Mutating a minibinder against a DUF5615 domain-containing protein

The target was a DUF5615 domain-containing protein: MSKIKFLLDADLPRSSVEVIRKLDFEVEDVRDIGLGSAKDREIIEYAKKNGRIIITRDTDFGEVLRYPDHPGAIIFRLPYTFTAREINKRLKEFLDSVNENEIKNAIIIVELERYRRRPLE

The starting binder had 66 residues: QRRRGRFRFYYNDASWELQDRMWRLYLRLRKRMSAADAVARVAARFGLSEDHEIIRDLREDVEILQ

Co-folded model of the target and the binder:
């Protein structure tokens, strides 16, 4: 696994796909694979099966992400008033700065100026 | 990786190792006690007050990931 793969939740802009791809990461958008309205457990099952780290803005997702049955997740806790451009700027800044080893097997909680890492076991 | 300091706050890369250890302890304790009791025991085990920013962050993330 030399390359991180992501699964983008519907809470992020569709334009985030291009931001992630320009940083040379593989990504799928749940809306493009028939999971745009899927339950959280279905999204996690897909992520586990396909070795994809979930990117989401939904902290309610945390109730199911705490279990170590997926390869990891990144939760962006950004103001709900952020535009797609503001979200994408934050996303790019985070992915530019993070070491890939930090995001595997962990929940990363990203805020405006900092992030925290919570390993899954 | 030095540029990660703009994104990282006050307790840098070295402190995330401490937070990883605290979180893993929390996960073990949570199996047999309430989240609140587990956080309190983590704080006590590491000699940190409940008002310490690391403990406040732990509590917030426990709430997110409960």
């Amino acid at each position: 696994m030399s390359k991180i793969k992501f699964l983008l939740d519907a809470d992020l802009p569709r334009s985030s796909v291009e931001v992630i791809r320009k940083l040379d990461f593989e990504v799928e958008d749940v809306r493009d694979i028939g999971l745009g309205s899927a339950k959280d457990r279905e999204i996690i099952e897909y992520a586990k099966k396909n070795g994809r780290i979930i990117i989401t803005r939904d902290t309610d997702f945390g109730e199911v992400l705490r279990y170590p049955d997926h390869p990891g997740a990144i939760i962006f806790r950004l103001p709900y008033t952020f535009t797609a451009r503001e979200i994408n700027k934050r996303l790019k800044e985070f992915l530019d700065s993070v070491n890939e080893n930090e995001i595997k097997n962990a929940i990363i909680i990203v805020e405006l100026e900092r992030y925290r890492r919570r390993p899954l076991e | 990786q030095r540029r990660r300091g703009r994104f990282r706050f006050y307790y840098n890369d070295a402190s995330w190792e401490l937070q990883d250890r605290m979180w893993r302890l929390y996960l073990r304790l949570r199996k047999r006690m309430s989240a609140a009791d587990a956080v309190a025991r983590v704080a006590a085990r590491f000699g940190l007050s409940e008002d310490h920013e690391i403990i406040r962050d732990l509590r917030e993330d426990v709430e997110i990931l409960q």

The site centered on a target strand running from Y115 through R116, R117 and R118 to P119, with R114 just before it. Binder helix 1 met target R117 to P119, while helix 3 set acidic residues against target R77, R114, R116 and R118 and reached the nonpolar I107 and I109. The binder's N-terminal loop lay near target F94 and V110. None of these binders was made or assayed, so all structures and outcomes are predictions.

The first design was R4Y+F7D+D20W. In the binder's loop, R4 had grazed target S97, and F7 had rested against target R90, E93, F94, V110 and E113 to Y115. On helix 1, D20 had formed a salt bridge with target R117 and touched P119. Against the target, this form was predicted to perform worse than the start. It could not be placed reliably. Swapping a packed ring for a charge and removing a salt bridge were both plausible causes.

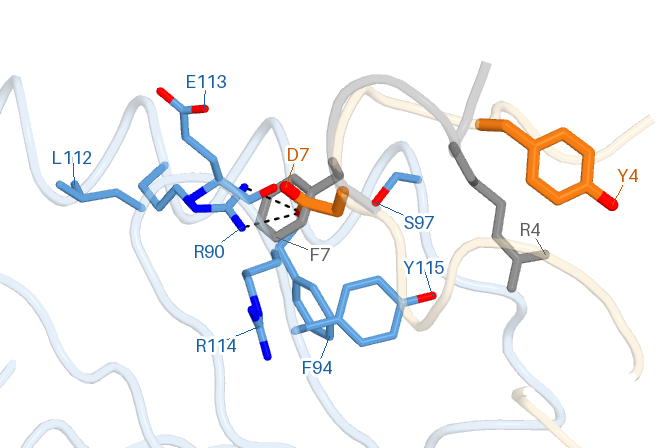
F7D and R4Y near target R90, F94, S97 and Y115, with old side chains gray, new ones orange and target residues blue. Dashes in these pictures mark polar contacts in a single prediction; a bond that most other predictions lack is treated as absent in the text.

Next came R6I, at a loop arginine that had only brushed target E113. This variant was predicted to bind about as strongly, and the start remained the current lead. The isoleucine found no lasting contact, and binder D57 lost a backbone hydrogen bond to target R118. The arginine had apparently contributed little.

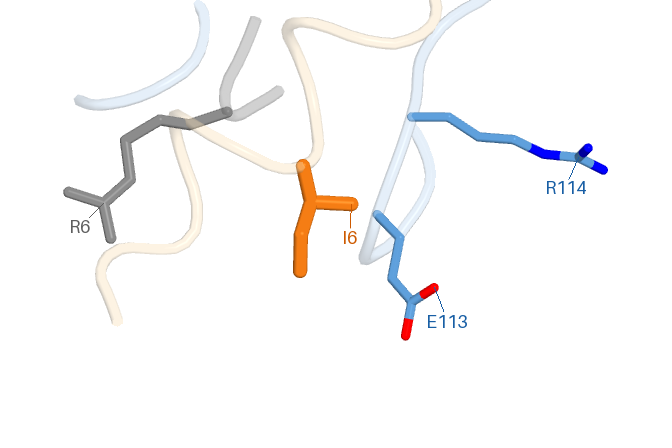
R6I beside target E113 and R114.

D20Q+L65Y changed the aspartate paired with target R117 and the helix 3 leucine that sat against target G62 and I107. Following these mutations, the target was expected to be bound far worse than by the current lead. No dependable pose emerged. Glutamine lacks the charge for a salt bridge and tyrosine may have been too bulky, but the effects could not be separated.

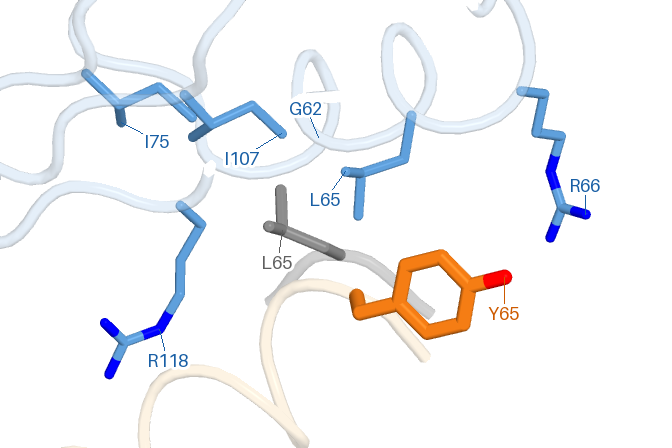
Binder L65Y among target G62, L65, I75 and I107.

R6I+E17R combined the loop mutation near target E113 with a charge reversal at a helix 1 glutamate that had no regular partner. The binder ended up with better predicted binding and became the current lead. I6 only grazed target E93 and R17 made no steady contact, but binder W23 gained packing against target L65, and binder L65 against target L65 and I109. Since R6I alone had been neutral, E17R presumably helped indirectly, at least alongside I6.

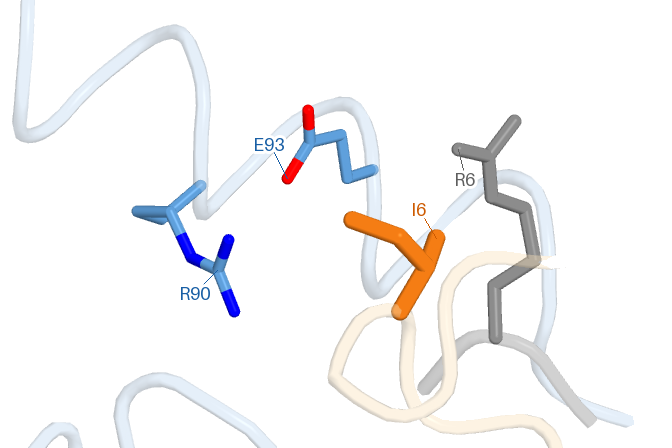
R6I near target R90 and E93.

In F7P+F9A+Q19A, the old F7 had lain against target R90, F94, V110, E113 and Y115. Nearby F9 had no steady contact in the current lead, and Q19 on helix 1 had skimmed target R118. This form performed better in the prediction and took over as the current lead. P7 lightly touched target R114 and Y115, A9 stayed free, and A19 still skimmed target R118, while binder R24 came close to the like-charged target R117. These contacts did not explain the gain, though proline may have usefully stiffened the loop.

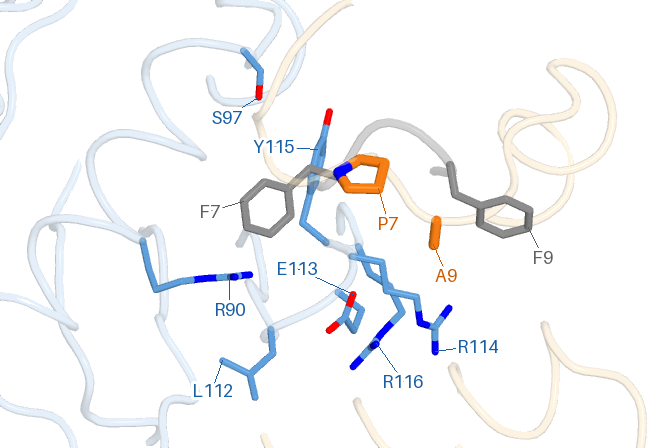
F7P and F9A with target R90, S97 and L112 to R116.

P7G replaced that proline, with its light touch on target R114 and Y115. The variant was computed to bind less strongly. Glycine kept only a faint contact with target Y115. With so little packing at stake, extra backbone flexibility was the likelier cost.

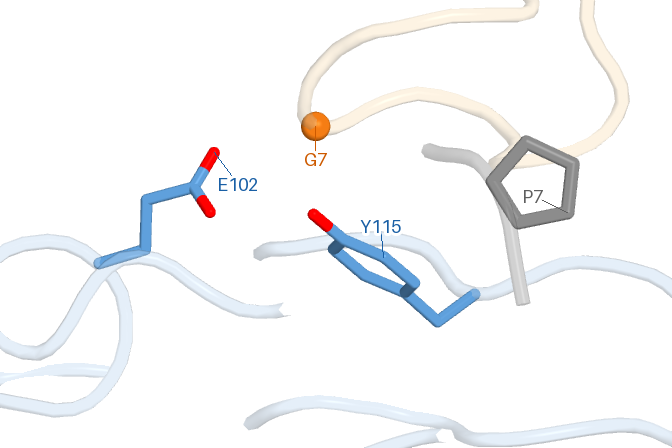
P7G near target E102 and Y115, with the old binder overlaid on the new pose.

R8T+L27A altered a loop arginine that brushed target R114 and Y115 and a helix 1 leucine that leaned on target L65. With this pair, the target was predicted to be bound far worse than by the current lead. T8 settled against target Y115, but A27 lost its contact and binder L65 came off target I109. Thinner nonpolar packing was a reasonable explanation, although neither mutation was tried alone.

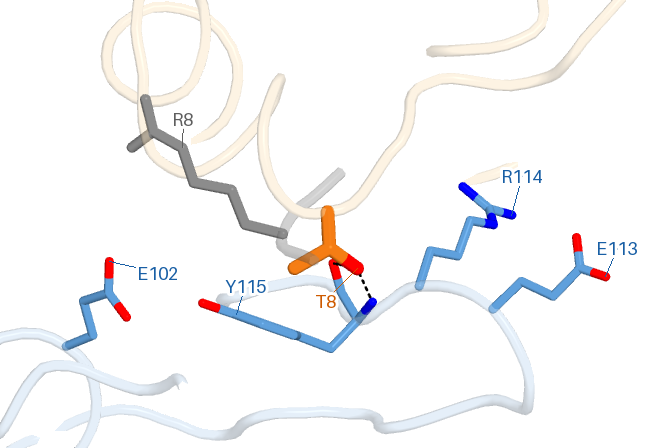
R8T with target E102, E113, R114 and Y115.

R8Y+W23Y changed the same arginine and the helix 1 tryptophan, which had touched target L65, R118 and P119 and hydrogen bonded to the P119 backbone. The binder ended up far worse in modelled binding. Y23 kept target R118 and P119 but lost target L65 and the hydrogen bond, and binder L65 again left target I109. New contacts, including Y8 against target Y115 and R116, did not compensate. Tyrosine probably could not reproduce the indole's reach and NH placement, though Y8 may have shared the blame.

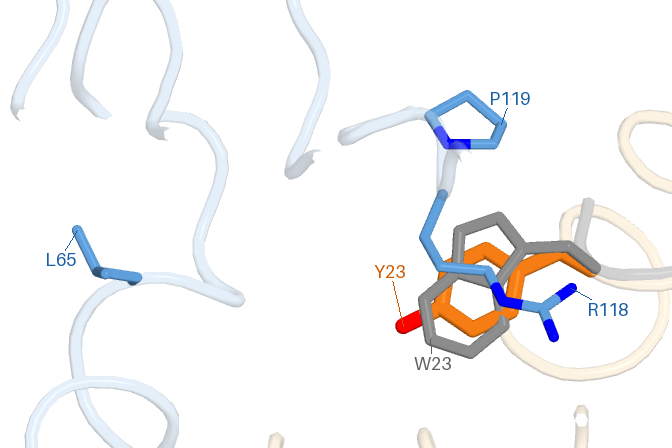
W23Y beside target L65, R118 and P119.

Y11E replaced a loop tyrosine that had no consistent target contact. The Y11E form was predicted to outperform the current lead and was carried forward. E11 had no steady partner either, but binder R24 gained a hydrogen bond to the backbone of target E121. Added negative charge may have suited the arginine-rich site from a distance, or the loop may have settled differently.

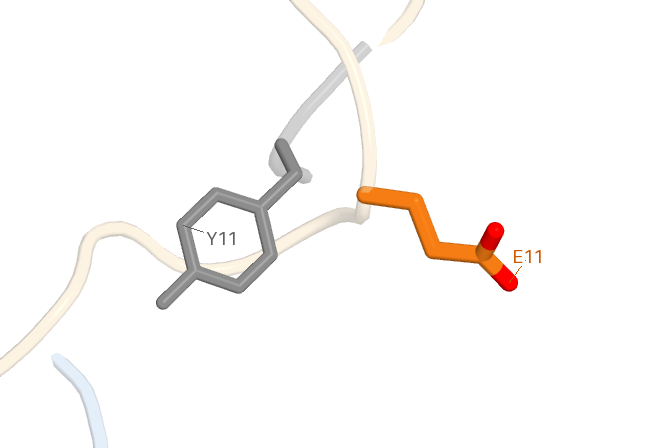
Y11E, with no target residue close enough to draw.

E53D shortened a helix 3 glutamate that did not steadily engage the target. The variant was expected to bind about as strongly and was not kept. Aspartate was likewise unengaged and carried the same charge, which probably explained the tie.

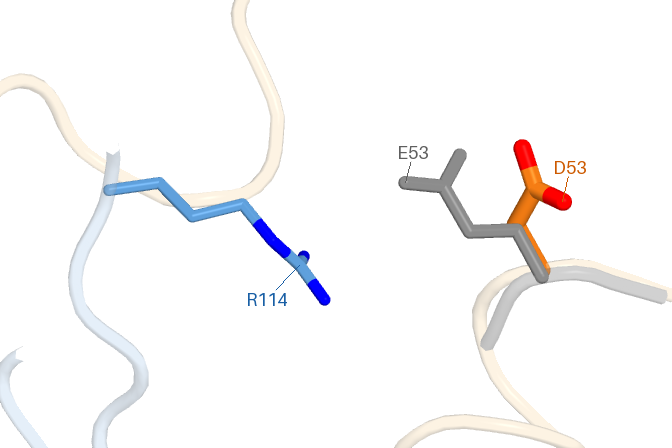
E53D near target R114.

R4E+Y10I changed two loop residues with glancing contacts, R4 to target E93 and S97, and Y10 to target R114, R116 and R118. Following this pair, the target was computed to be bound far worse. Neither new residue held a contact, and binder I6 lost the packing it had in the current lead against target F94, V110 and R114. The loop seemed to have shifted, perhaps through repulsion from target E93 or loss of the tyrosine's support.

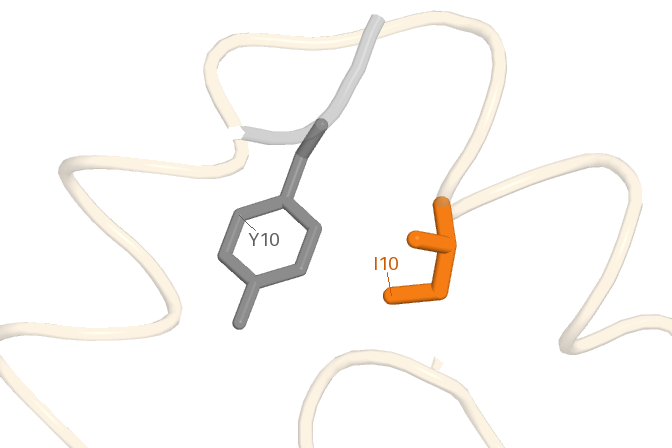
Y10I, with the old binder overlaid on the new pose and no target residue near enough to draw.

A9T enlarged a loop alanine that by now sat against target R114 and shared a backbone hydrogen bond with target Y115. The binder ended up with worse predicted binding. Threonine kept those interactions and added contact with target R116 and a hydrogen bond to the Y115 backbone, while binder R24 lost its bond to target E121. The local contacts did not explain the drop, though a beta-branched side chain may have strained the loop.

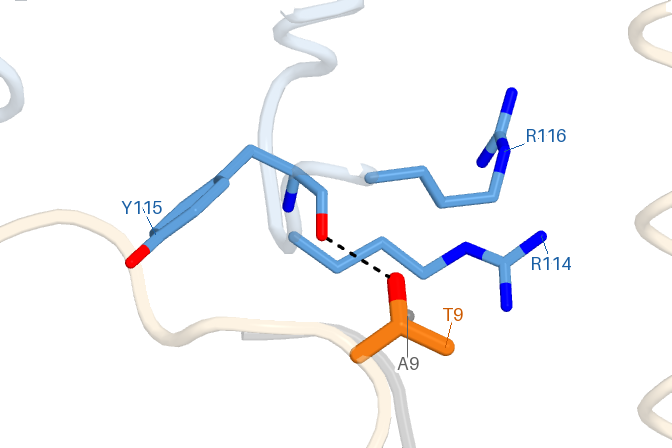
A9T against target R114, Y115 and R116.

L65K put a charge in place of the binder leucine nestled against target L65, I107 and I109. This form performed far worse than the current lead in the prediction. Lysine made no stable contact, binder I64 left target R77, and binder R24 let go of target P119 and E121. New salt bridges from binder D57 and E60 to target R116 did not rescue it. This single mutation strongly suggested that the patch needed a nonpolar partner.

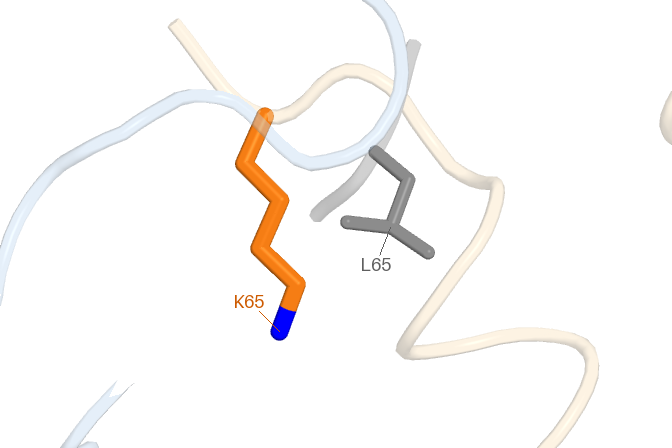
Binder L65K, with the old binder overlaid on the new pose and no target residue within drawing range.

I6L+P7F+W16E came next. I6 had packed against target F94, V110 and R114, P7 had touched target E113 and bonded to the Y115 backbone, and W16 on helix 1 had covered target Y115 to R117. The variant was predicted to bind less strongly. L6 retained target F94 and V110, and F7 made backbone hydrogen bonds with target E113 and Y115. E16 held no contact, however, and binder D20 lost its salt bridge to target R117. Losing the tryptophan's broad face was a plausible cause, as was losing the proline.

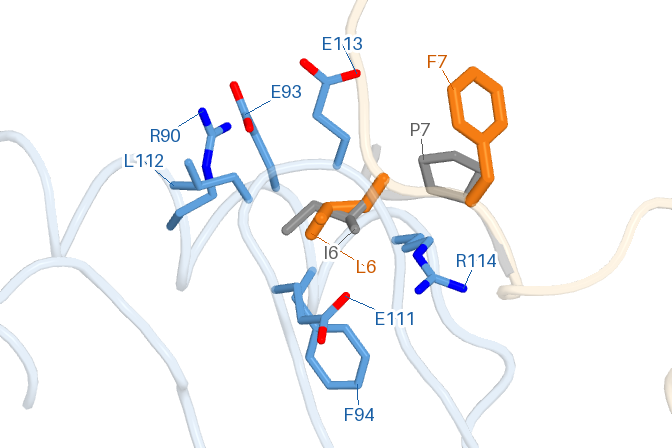
I6L and P7F near target R90, F94, E113 and R114.

D57E+D61F changed two helix 3 aspartates. D57 had paired with target R114, touched R116 and made a backbone hydrogen bond to R118, while D61 had formed salt bridges with target R116 and R118 and touched I109. Afterward, the target was expected to be bound far worse, and no trustworthy pose was found. Phenylalanine could not balance the arginines' charge, and the longer glutamate may have misplaced its carboxylate.

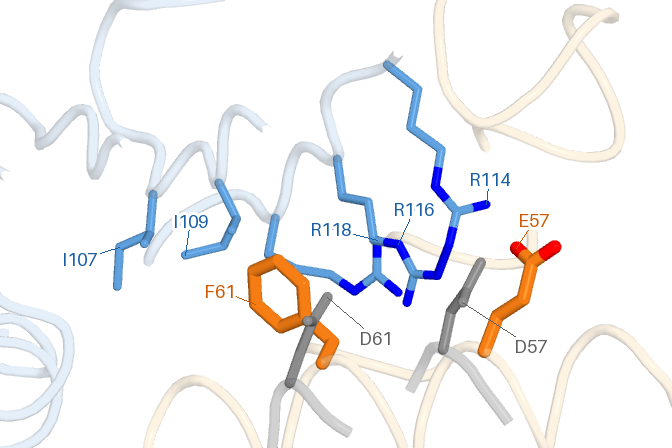
D61F and D57E with target I109, R114, R116 and R118.

E53Q removed the charge from the unengaged helix 3 glutamate. The binder ended up with about the same predicted binding, so the current lead stayed. Q53 just reached target R114, and binder W16 picked up target E102. Together with E53D, this suggested a tolerant position at the rim.

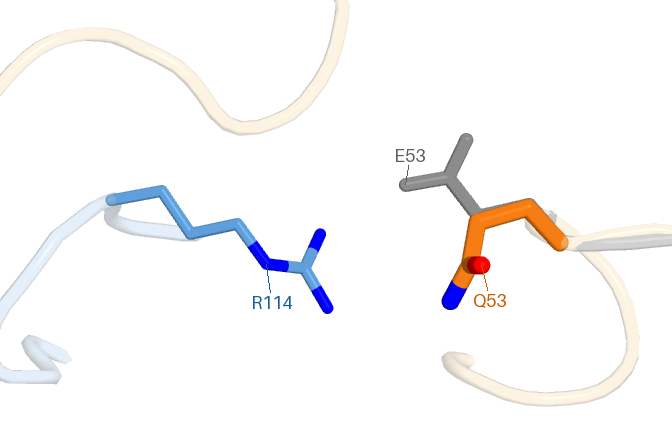
E53Q beside target R114.

G5Y+D61Y replaced a loop glycine that grazed target E93 and S97 and the aspartate paired with target R116 and R118. Against the target, this form was computed to perform far worse, with no reliable placement. Both designs with an aromatic residue at binder position 61 had fared this way, which pointed to the lost salt bridges, although each carried a second mutation.

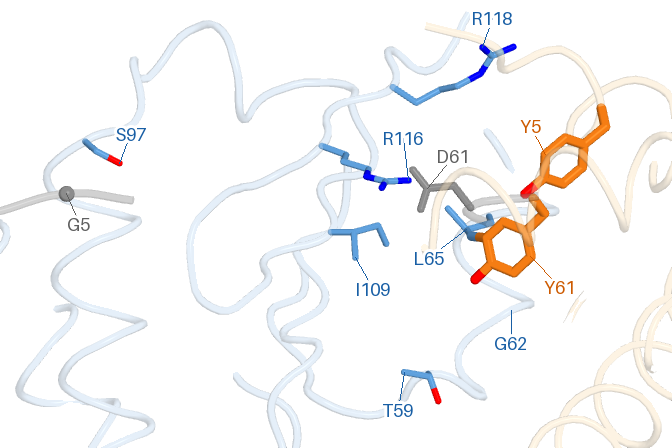
D61Y and G5Y with target S97, I109, R116 and R118.

R8M+E60L changed the loop arginine resting on target Y115 and a helix 3 glutamate that formed a salt bridge with target R77 while lying near target E111. The variant was predicted to bind less strongly. M8 still touched target Y115 and L60 touched target R77, but binder P7 lost target E113, and binder W16 lost target Y115 and R116. The salt bridge may have been worth more than any relief from the neighboring negative charge, though M8 could also have contributed.

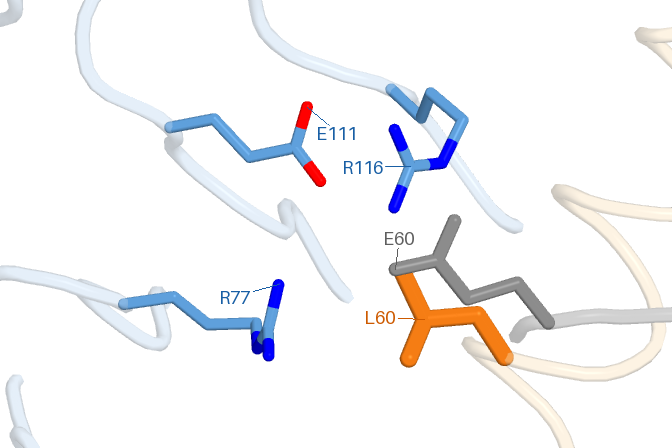
E60L near target R77, E111 and R116.

The best design overall carried R6I+P7, A9 and the other retained changes, in full R6I+F7P+F9A+Y11E+E17R+Q19A. It had a confidently modelled interface and was predicted to bind far better than the start: QRRRGIPRAYENDASWRLADRMWRLYLRLRKRMSAADAVARVAARFGLSEDHEIIRDLREDVEILQ

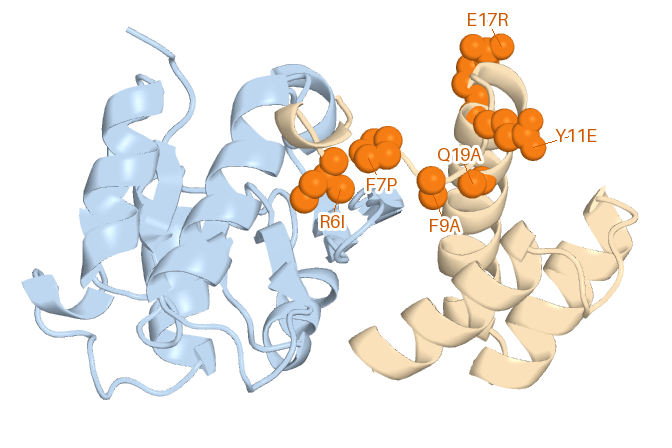
The whole final complex, with the target pale blue, the binder pale orange and side chains that differ from the start as orange spheres.

The predictions favored a binder that met the target's arginines with acids: binder D20 at target R117, D57 at target R114, E60 at target R77, and D61 at target R116 and R118. They also favored leucine at binder position 65 against target L65, I107 and I109, with binder I64 packed alongside, and tryptophans at binder positions 16 and 23 along the target strand. Of these, only position 65 was mutated alone, so the rest depended on contacts and combined mutations.

In the binder's loop, the preferred arrangement had nonpolar I6 against target F94 and V110, with rigid P7 and small A9 making backbone hydrogen bonds to target Y115. Binder E11 and R17 appeared to help without steady contacts, and position 53 tolerated conservative changes. The clearest things to avoid on the binder were lysine at 65, glycine at 7 and threonine at 9. Designs that removed interface acids, replaced either tryptophan, or carried R8T+L27A or R4E+Y10I were also predicted to bind worse.